Researcher: The target is a bacterial MOSC domain-containing protein, possibly just one domain of it: MADLYLYPVEAGGRTGPVRLGWGCPCTKDRSVDEGWDGYPLLERAMMPGERRRLGFVFLCREEAAQALGATDRFYLWEGRWIGEAAVVR

The starting design is a minibinder of 91 residues: DLREELIKALEEFLEKYAKFLSKEEKESIKELIEALKKGGINEEVMDIVKKTGKLIAKKLFNNAPENEEEQEWIDDIYTILFYIIMAYLNQ

The two are predicted to dock like this:
């Protein structure tokens, strides 16, 4: 479970909504060295600027857990920083 | 049948977006199609999904999408891989 925040357009986020099946690389910090493909489990489209608590499915779950498990949040990258997710424990 | 729909989606994806894909990326997607045809949604397929996803993620780190067309193909391949992942997890 994570609290997903998609940055609004004025903060440099994505210009349009994300939809069911959308995913992107997730990173442990705001560096672009490497990321792990994560998919927020959306039930409906999500607009930039929205916040939602939802589950994530990672393509390489064990690698993502090792890489992202050291922090309480991770970041979403689509050629720019489009959001962040706070891990709910 | 979901497997046949996923195969068709991947084939259409290759046809539509070939110009955005490297040789390695195209070969990985073709490998995924053949694995789906051969054995269904199994662990071999998931290994190839992981390989394909890593190639696409690396491309995003090196090349931000600069227009709507580039965003569309990225959204499409991520969505196709998502449905394969979910189909595998729900078996």
């Amino acid at each position: 479970m994570a609290d997903l925040y998609l940055y609004p357009v004025e903060a440099g986020g994505r210009t349009g909504p994300v939809r069911l099946g959308w995913g992107c690389p997730c990173t442990k910090d705001r560096s672009v060295d490497e990321g792990w493909d994560g998919y927020p489990l959306l039930e409906r489209a999500m607009m930039p600027g929205e916040r939602r608590r939802l589950g994530f499915v990672f393509l390489c779950r064990e690698e993502a857990a090792q890489a992202l498990g050291a922090t309480d949040r991770f970041y979403l990258w689509e050629g720019r920083w489009i959001g962040e997710a706070a891990v709910v424990r | 049948d979901l497997r046949e729909e996923l195969i068709k989606a991947l084939e259409e994806f290759l046809e539509k977006y070939a110009k955005f894909l490297s040789k390695e990326e195209k070969e990985s997607i073709k490998e995924l199609i053949e694995a789906l045809k051969k054995g269904g949604i199994n662990e071999e397929v998931m290994d190839i999904v992981k390989k394909t996803g890593k190639l696409i993620a690396k491309k995003l780190f090196n090349n931000a999408p600069e227009n709507e067309e580039e965003q569309e193909w990225i959204d499409d391949i991520y969505t196709i891989l998502f449905y394969i992942i979910m189909a595998y997890l729900n078996q």

How does it sit on the target?

Modeller: The structures and outcomes here are all computed, with no experiment behind them. The binder uses mainly its third and fourth helices. On helix 4, Tyr78 lies against the target's Gly23, Cys24, Asp37 and Tyr39, while the binder's Phe82 and Ile85 also meet that Tyr39. On helix 3, Phe61 covers a target patch that includes Pro25 and Trp77. Polar contacts include a salt bridge from Asp75 to the target's Arg14.

Researcher: The first candidate makes the binder swaps Asn63His+Leu89Arg. Asn63, in a loop, has no lasting target contact, and Leu89 on helix 4 grazes the target's Val57. What happens?

Modeller: Predicted binding is improved, so this becomes the parent, the design that further swaps build on. Arg89 hydrogen-bonds to the backbone of the target's Phe58 and Leu59, despite the target's positive Arg61 nearby. His63 brushes the target's Gly79, and the binder's Met86 now rests on Val57. Arginine's long reach to backbone carbonyls is a plausible cause, though the swaps came together.

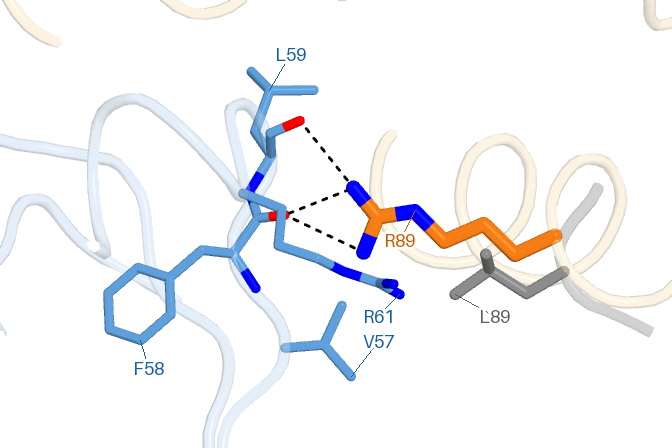
Leu89Arg beside the target's Val57, Phe58, Leu59 and Arg61, with the old side chain gray, the new one orange and target residues blue. The close-ups each come from a single predicted structure, whose polar contacts are dashed; the text goes by what most predictions agree on, which may be fewer bonds.

Researcher: What about Asp76Thr+Tyr78Thr on helix 4? Asp76 forms a salt bridge with the target's Arg19, and Tyr78 hydrogen-bonds to the target's Asp37 and Tyr39, the latter through a backbone bond.

Modeller: Predicted binding is greatly reduced, and the binder cannot be placed reliably. Threonine has neither aspartate's charge nor tyrosine's broad ring, so either loss could be responsible.

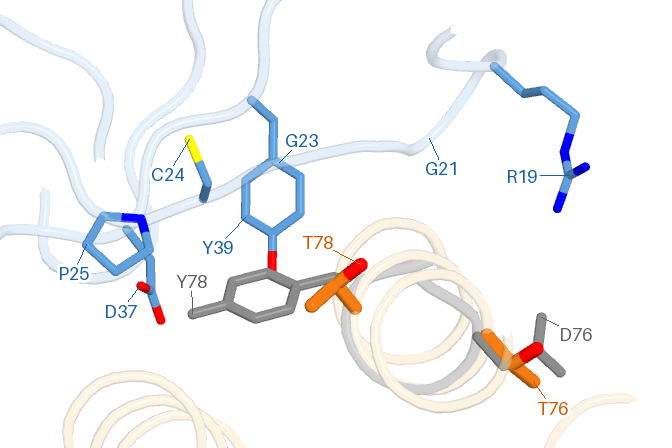
Asp76Thr+Tyr78Thr with the target's Arg19, Gly23, Cys24, Asp37 and Tyr39.

Researcher: And Lys50Pro+Tyr78Pro? Lys50 on helix 3 leans on the target's Leu59 and Cys60, and Tyr78 sits against the target's Asp37 and Tyr39.

Modeller: Again predicted binding is sharply reduced, with no trustworthy arrangement of the complex. Proline lacks the backbone hydrogen that a helix relies on, so both helices may be distorted as well as stripped of contacts.

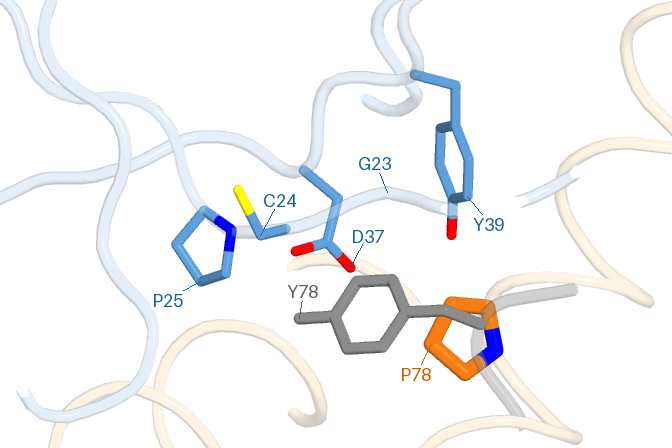
Tyr78Pro with the target's Gly23, Cys24, Pro25, Asp37 and Tyr39.

Researcher: Val49Ile+Leu60Ile changes helix 3. Val49 just reaches the target's Leu59, while Leu60 meets the target's Pro25 and has a backbone hydrogen bond with its Trp77.

Modeller: This pair reduces predicted binding. Ile49 sits more fully against Leu59. Ile60 keeps Pro25, but its backbone bond moves to the target's Gly79, and the binder's Phe61 loses the target's Thr27. Isoleucine branches close to the backbone, which may shift this end of the helix.

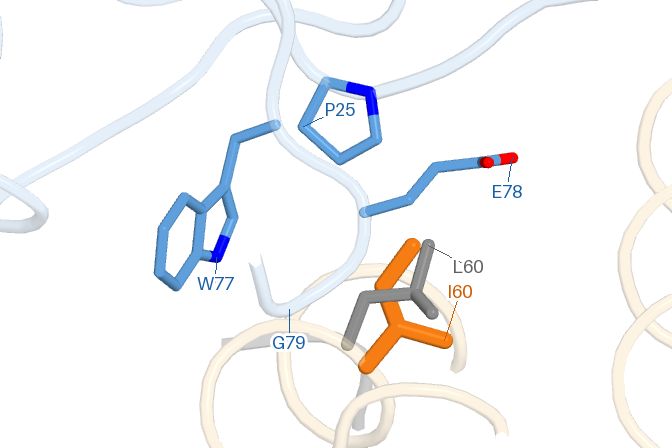
Leu60Ile with the target's Pro25, Trp77, Glu78 and Gly79.

Researcher: How does Asn42Asp fare? Asn42 is a loop residue with no regular target contact.

Modeller: Predicted binding is essentially unchanged, and the parent stays. Aspartate finds no partner either, so its charge is probably too remote to matter.

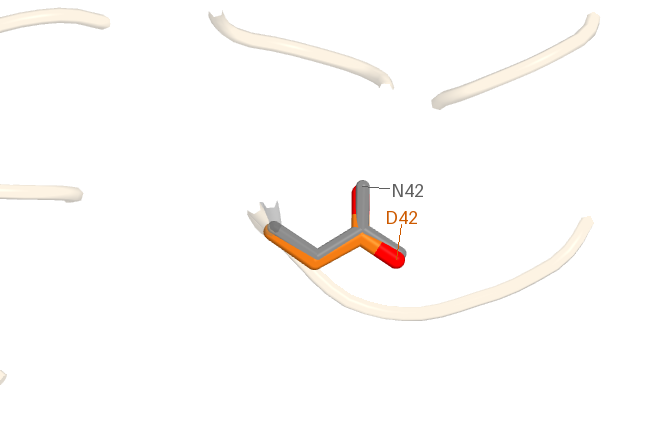
Asn42Asp, with no target residue near enough to draw.

Researcher: Next is Phe13Ser+Thr52Val+Ala57Ser. Phe13 on helix 1 and Thr52 on helix 3 don't engage the target. Ala57, also on helix 3, lightly touches the target's Pro25 and Asp37.

Modeller: Predicted binding is improved, and all three swaps enter the parent. Ser57 keeps the same light touch, and the others still make no lasting contact. The contacts don't explain the gain.

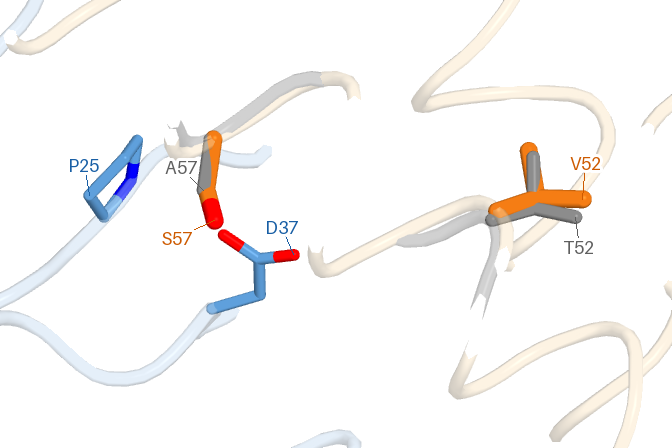
Thr52Val+Ala57Ser with the target's Pro25 and Asp37.

Researcher: What does Phe82Val do? That helix 4 ring lies against the target's Gly21, Tyr39 and Leu41.

Modeller: It greatly reduces predicted binding. Valine retains Gly21 and Tyr39 but loses Leu41, and the binder's Tyr78 loses its backbone hydrogen bond with Tyr39. As a lone swap, it suggests that a large side chain is needed to span this patch and steady the neighboring helical turn.

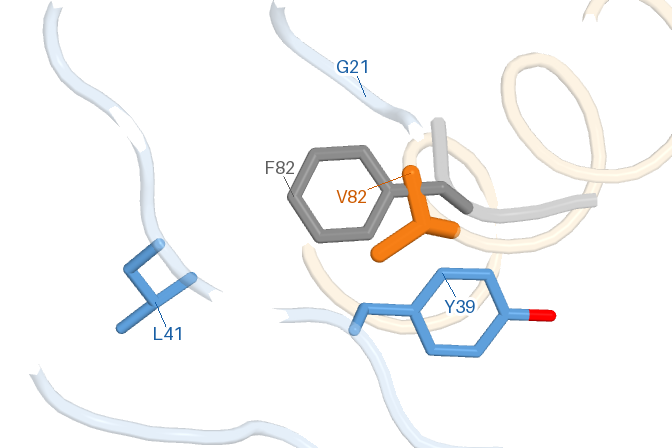
Phe82Val with the target's Gly21, Tyr39 and Leu41.

Researcher: Consider Gln71Ala+Arg89Asp, at opposite ends of helix 4. Gln71 touches the target's Arg14 and hydrogen-bonds to its Glu78. Arg89 bonds to the target's backbone at Phe58 and Leu59.

Modeller: Predicted binding is much reduced. Ala71 loses touch, and Asp89 only skims the target's Arg61. The binder's Asp75 and Asp76 both release the target's Arg19, and its Met86 leaves the target's Val57. Aspartate complements Arg61 in charge but cannot donate hydrogen bonds to carbonyls, so the helix may be losing its hold at both ends.

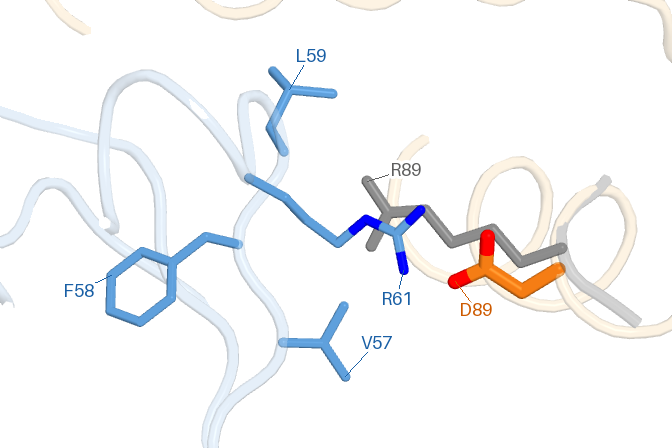
Arg89Asp with the target's Val57, Phe58, Leu59 and Arg61.

Researcher: What of Phe61Glu+Ala64Leu+Asp75Gln? Phe61 covers the target's Pro25, Thr27, Glu34, Gly35 and Trp77. Ala64, in a loop, meets the target's Gly79. Asp75 pairs with the target's Arg14 and has a backbone bond with its Arg19, though it lies near the like-charged Glu78.

Modeller: Predicted binding is severely reduced, and no dependable binding position emerges. A negative charge replacing the ring beside the target's Glu34 is likely unfavorable, but the bulkier leucine or the lost charge at position 75 could also contribute.

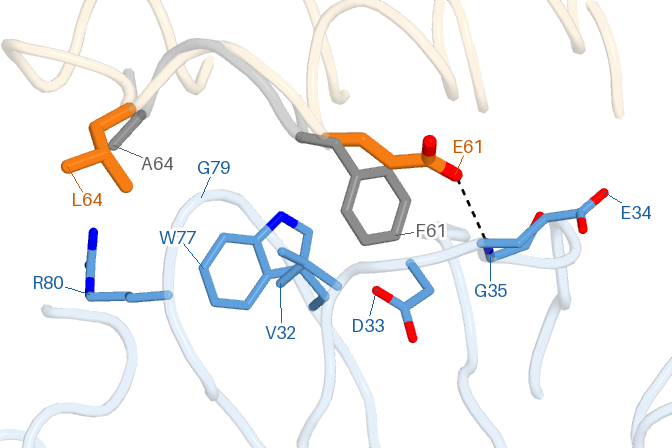
Phe61Glu+Ala64Leu with the target's Glu34, Gly35, Trp77 and Gly79.

Researcher: And Leu81Trp+Ile85Tyr on helix 4? Leu81 grazes the target's Tyr39, and Ile85 nestles against the target's Tyr39 and Leu59.

Modeller: Here predicted binding is reduced. Trp81 only brushes Tyr39 and Leu59, while Tyr85 trades Tyr39 for the target's Val57. The binder's Met86 loses Val57, and its Gln71 and Arg89 lose bonds to the target's Glu78 and Phe58. Gains elsewhere, including a salt bridge from Lys54 to the target's Glu63, don't compensate. The larger rings may nudge the helix out of place.

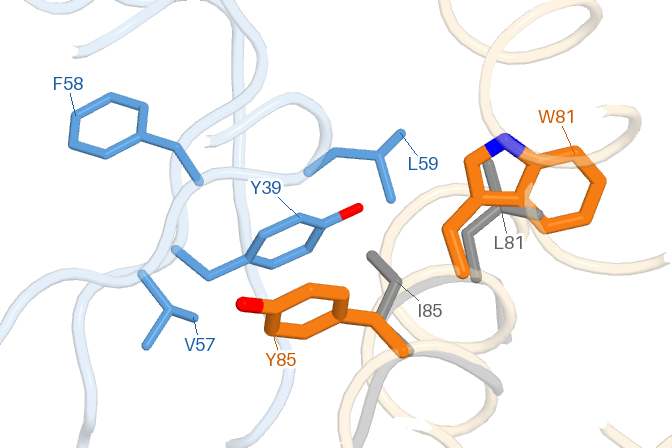
Leu81Trp+Ile85Tyr with the target's Tyr39, Val57, Phe58 and Leu59.

Researcher: Asp76Tyr+Tyr78Gly+Phe82His changes the middle of helix 4. The target partners there include Arg19, Asp37 and Leu41, respectively.

Modeller: Predicted binding is greatly reduced, leaving the binder's placement uncertain. The candidate gives up a salt bridge, removes the tyrosine ring and makes position 82 more polar, and glycine may loosen the helix too. Their shares can't be separated.

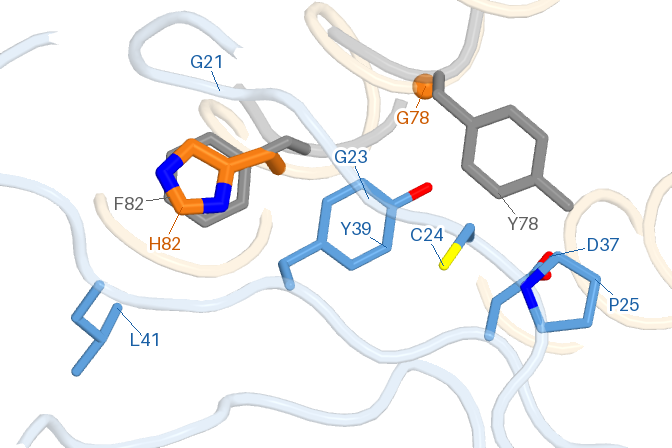
Tyr78Gly+Phe82His with the target's Gly21, Cys24, Asp37, Tyr39 and Leu41.

Researcher: How about Phe61Leu+Pro65Val? Phe61 occupies the target patch around Pro25 and Trp77, and Pro65, in the following loop, skims the target's Glu78.

Modeller: The result is reduced predicted binding. On the target, Leu61 keeps Pro25 and Trp77 and picks up Val32, but loses Thr27, Glu34 and Gly35. Val65 grazes the target's Glu78 and Gly79. The binder's Gln71 and Ile85 also slip off the target's Arg14 and Tyr39. Leucine may cover the patch less well than a flat ring, or the loop may miss proline's stiffness.

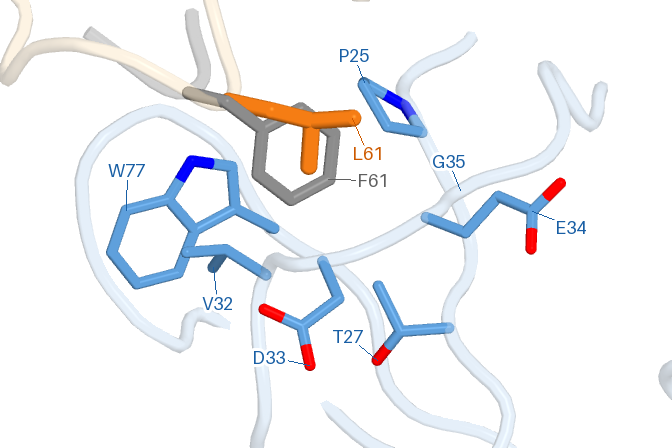
Phe61Leu with the target's Pro25, Thr27, Val32, Glu34, Gly35 and Trp77.

Researcher: Arg89Tyr replaces the residue that bonds to the target's Phe58 and Leu59 backbone. What follows?

Modeller: Predicted binding is reduced. Tyr89 makes no lasting contact. This swap isolates the position and supports the idea that arginine's flexible reach and hydrogen-bond donors suit that backbone better than a rigid ring does.

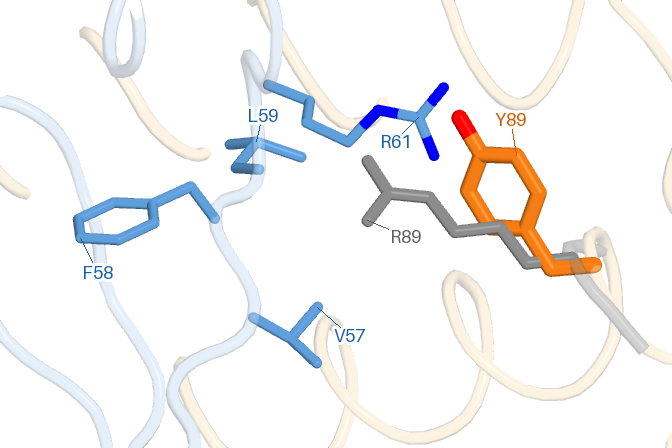
Arg89Tyr with the target's Val57, Phe58, Leu59 and Arg61.

Researcher: And Trp73Tyr? Trp73 is on helix 4 but has no consistent target contact.

Modeller: This improves predicted binding and is carried forward. Tyr73 doesn't engage the target either, but the binder's Thr79 gains a hydrogen bond to the target's Arg19. The smaller ring may let the helix settle differently, an indirect and uncertain explanation.

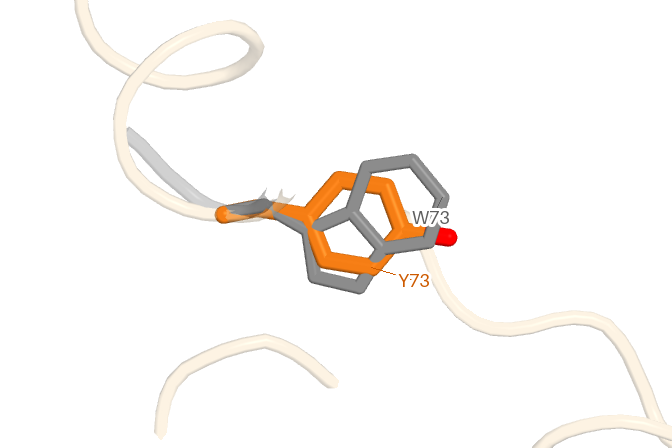
Trp73Tyr, with no target residue close enough to show.

Researcher: How does Tyr78Trp+Ile85Val fare on helix 4? Tyr78 lies against the target's Gly23, Cys24, Asp37 and Tyr39, hydrogen-bonding with the last two, and Ile85 rests on the target's Tyr39 and Leu59.

Modeller: Predicted binding is greatly reduced. Trp78 covers the same residues but trades the Asp37 hydrogen bond for one to Gly23's backbone, and Val85 only grazes the target's Val57 and Leu59. The binder's Lys50 and Arg89 lose their hold on Leu59, and its Thr79 loses a bond to the target's Gly21. New bonds from the binder's Ser57 to Asp37 and Phe82 to Tyr39 don't compensate. The bulkier ring may displace the helix, or valine may be too short to fill its site.

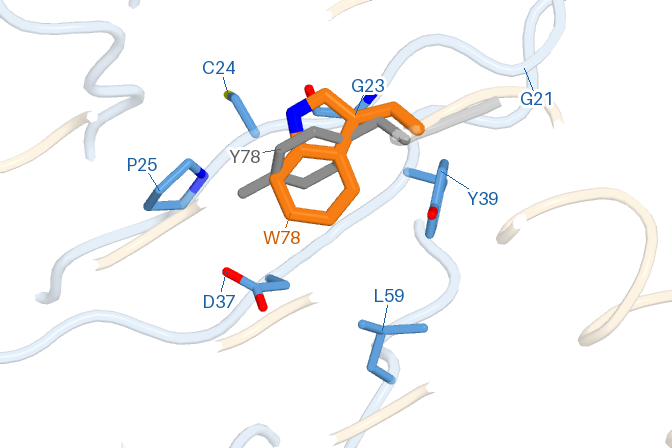
Tyr78Trp with the target's Gly21, Gly23, Cys24, Asp37 and Tyr39.

Researcher: What happens with Ala18Pro on helix 1? Ala18 has no regular partner on the target.

Modeller: Predicted binding is reduced. Pro18 has no partner either, so the contacts offer no explanation. Proline may disturb helix 1 and the fold supporting the interface.

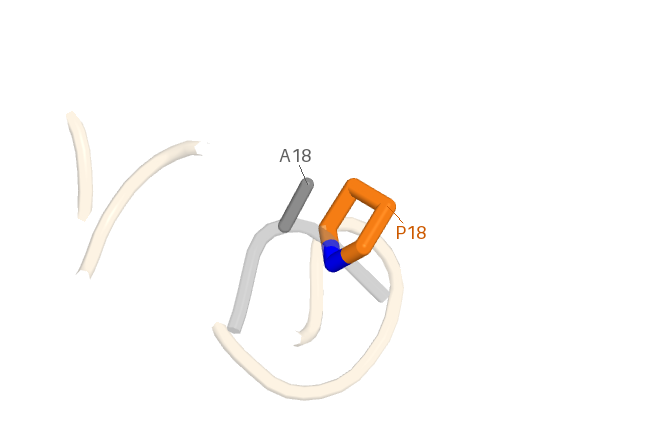
Ala18Pro, with no target residue near enough to draw.

Researcher: Then Ile84Thr, at a helix 4 position that doesn't engage the target?

Modeller: That leaves predicted binding about unchanged, and it isn't kept. Thr84 also stays out of the interface, which probably explains the tolerance.

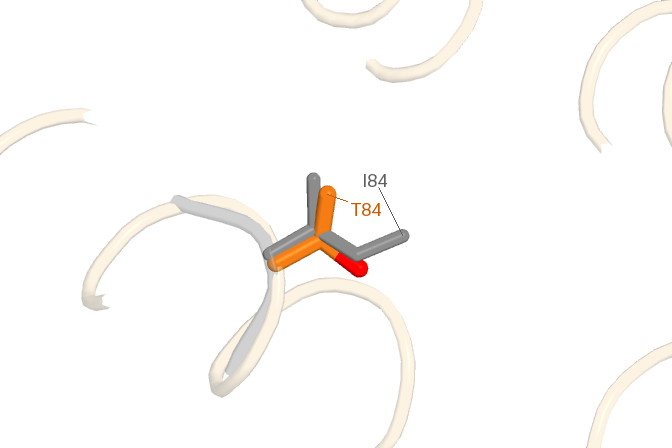
Ile84Thr, with no target residue close enough to show.

Researcher: Take Glu24Lys+Gly53Ser. Glu24 on helix 2 has no lasting contact, and Gly53 on helix 3 brushes the target's Asp37 and Leu59.

Modeller: Predicted binding is effectively unchanged, so the parent stands. Lys24 finds no partner, while Ser53 hydrogen-bonds to Asp37. An added bond need not help, perhaps because polar groups give up water to form it.

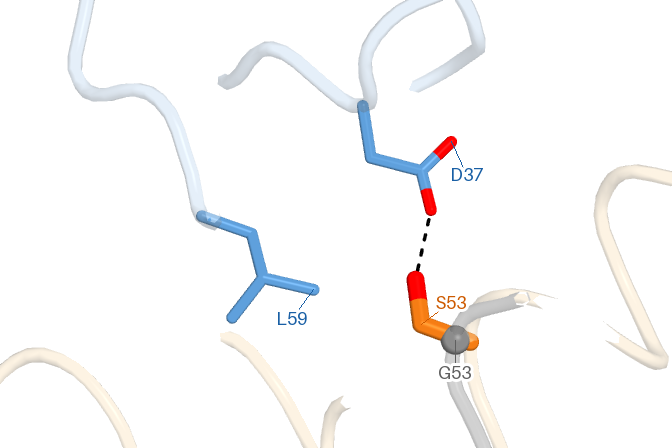
Gly53Ser with the target's Asp37 and Leu59.

Researcher: What about Asp1Ser+Asn67Ser? Both are loop positions without consistent target contact.

Modeller: Predicted binding is improved, and both swaps are kept. Neither serine engages the target, so the contacts leave this gain unexplained.

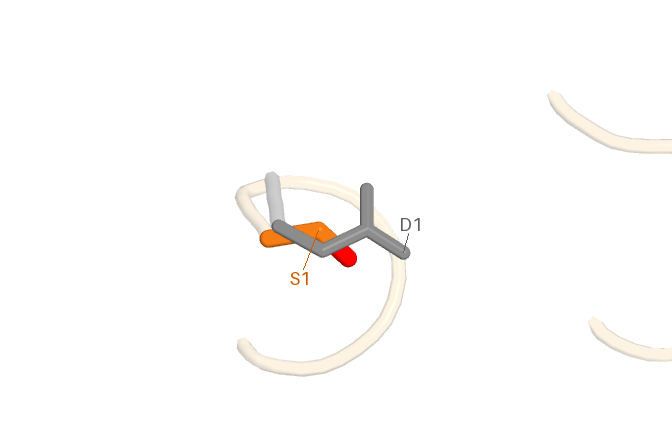
Asp1Ser, with no target residue near enough to draw.

Researcher: Which design comes out best overall?

Modeller: That candidate, carrying Asp1Ser+Phe13Ser+Thr52Val+Ala57Ser+Asn63His+Asn67Ser+Trp73Tyr+Leu89Arg. Its predicted binding is greatly improved over the start, and its interface is modelled with confidence. Its sequence is: SLREELIKALEESLEKYAKFLSKEEKESIKELIEALKKGGINEEVMDIVKKVGKLISKKLFNHAPESEEEQEYIDDIYTILFYIIMAYRNQ

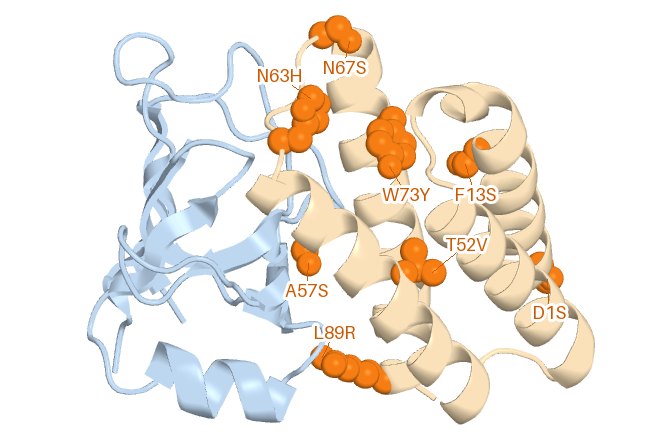
The whole final complex, with the target pale blue, the binder pale orange and side chains that differ from the start as orange spheres.

Researcher: So what does this target want from a binder?

Modeller: The predictions favor a broad aromatic and hydrophobic face on helices 3 and 4. The clearest case is Phe82, whose ring spans the target's Gly21, Tyr39 and Leu41. They also favor Tyr78 bonding to the target's Asp37, Phe61 over the target's Pro25 and Trp77, and Ile85 against the target's Tyr39 and Leu59, although those positions change only in combined swaps.

Around that face, they favor arginine at binder position 89, donating hydrogen bonds to the target's Phe58 and Leu59 backbone. The best design also retains Asp75 and Asp76 opposite the target's Arg14 and Arg19, and Gln71 bonding to the target's Glu78. Swaps outside the interface, such as Trp73Tyr, can improve predicted binding too. The predictions argue against prolines within helices, shrinking the contact rings, pairing a larger ring at position 78 with a smaller side chain at 85, crowding positions 81 and 85 with large aromatics, and replacing Arg89 with a side chain that cannot keep its backbone bonds.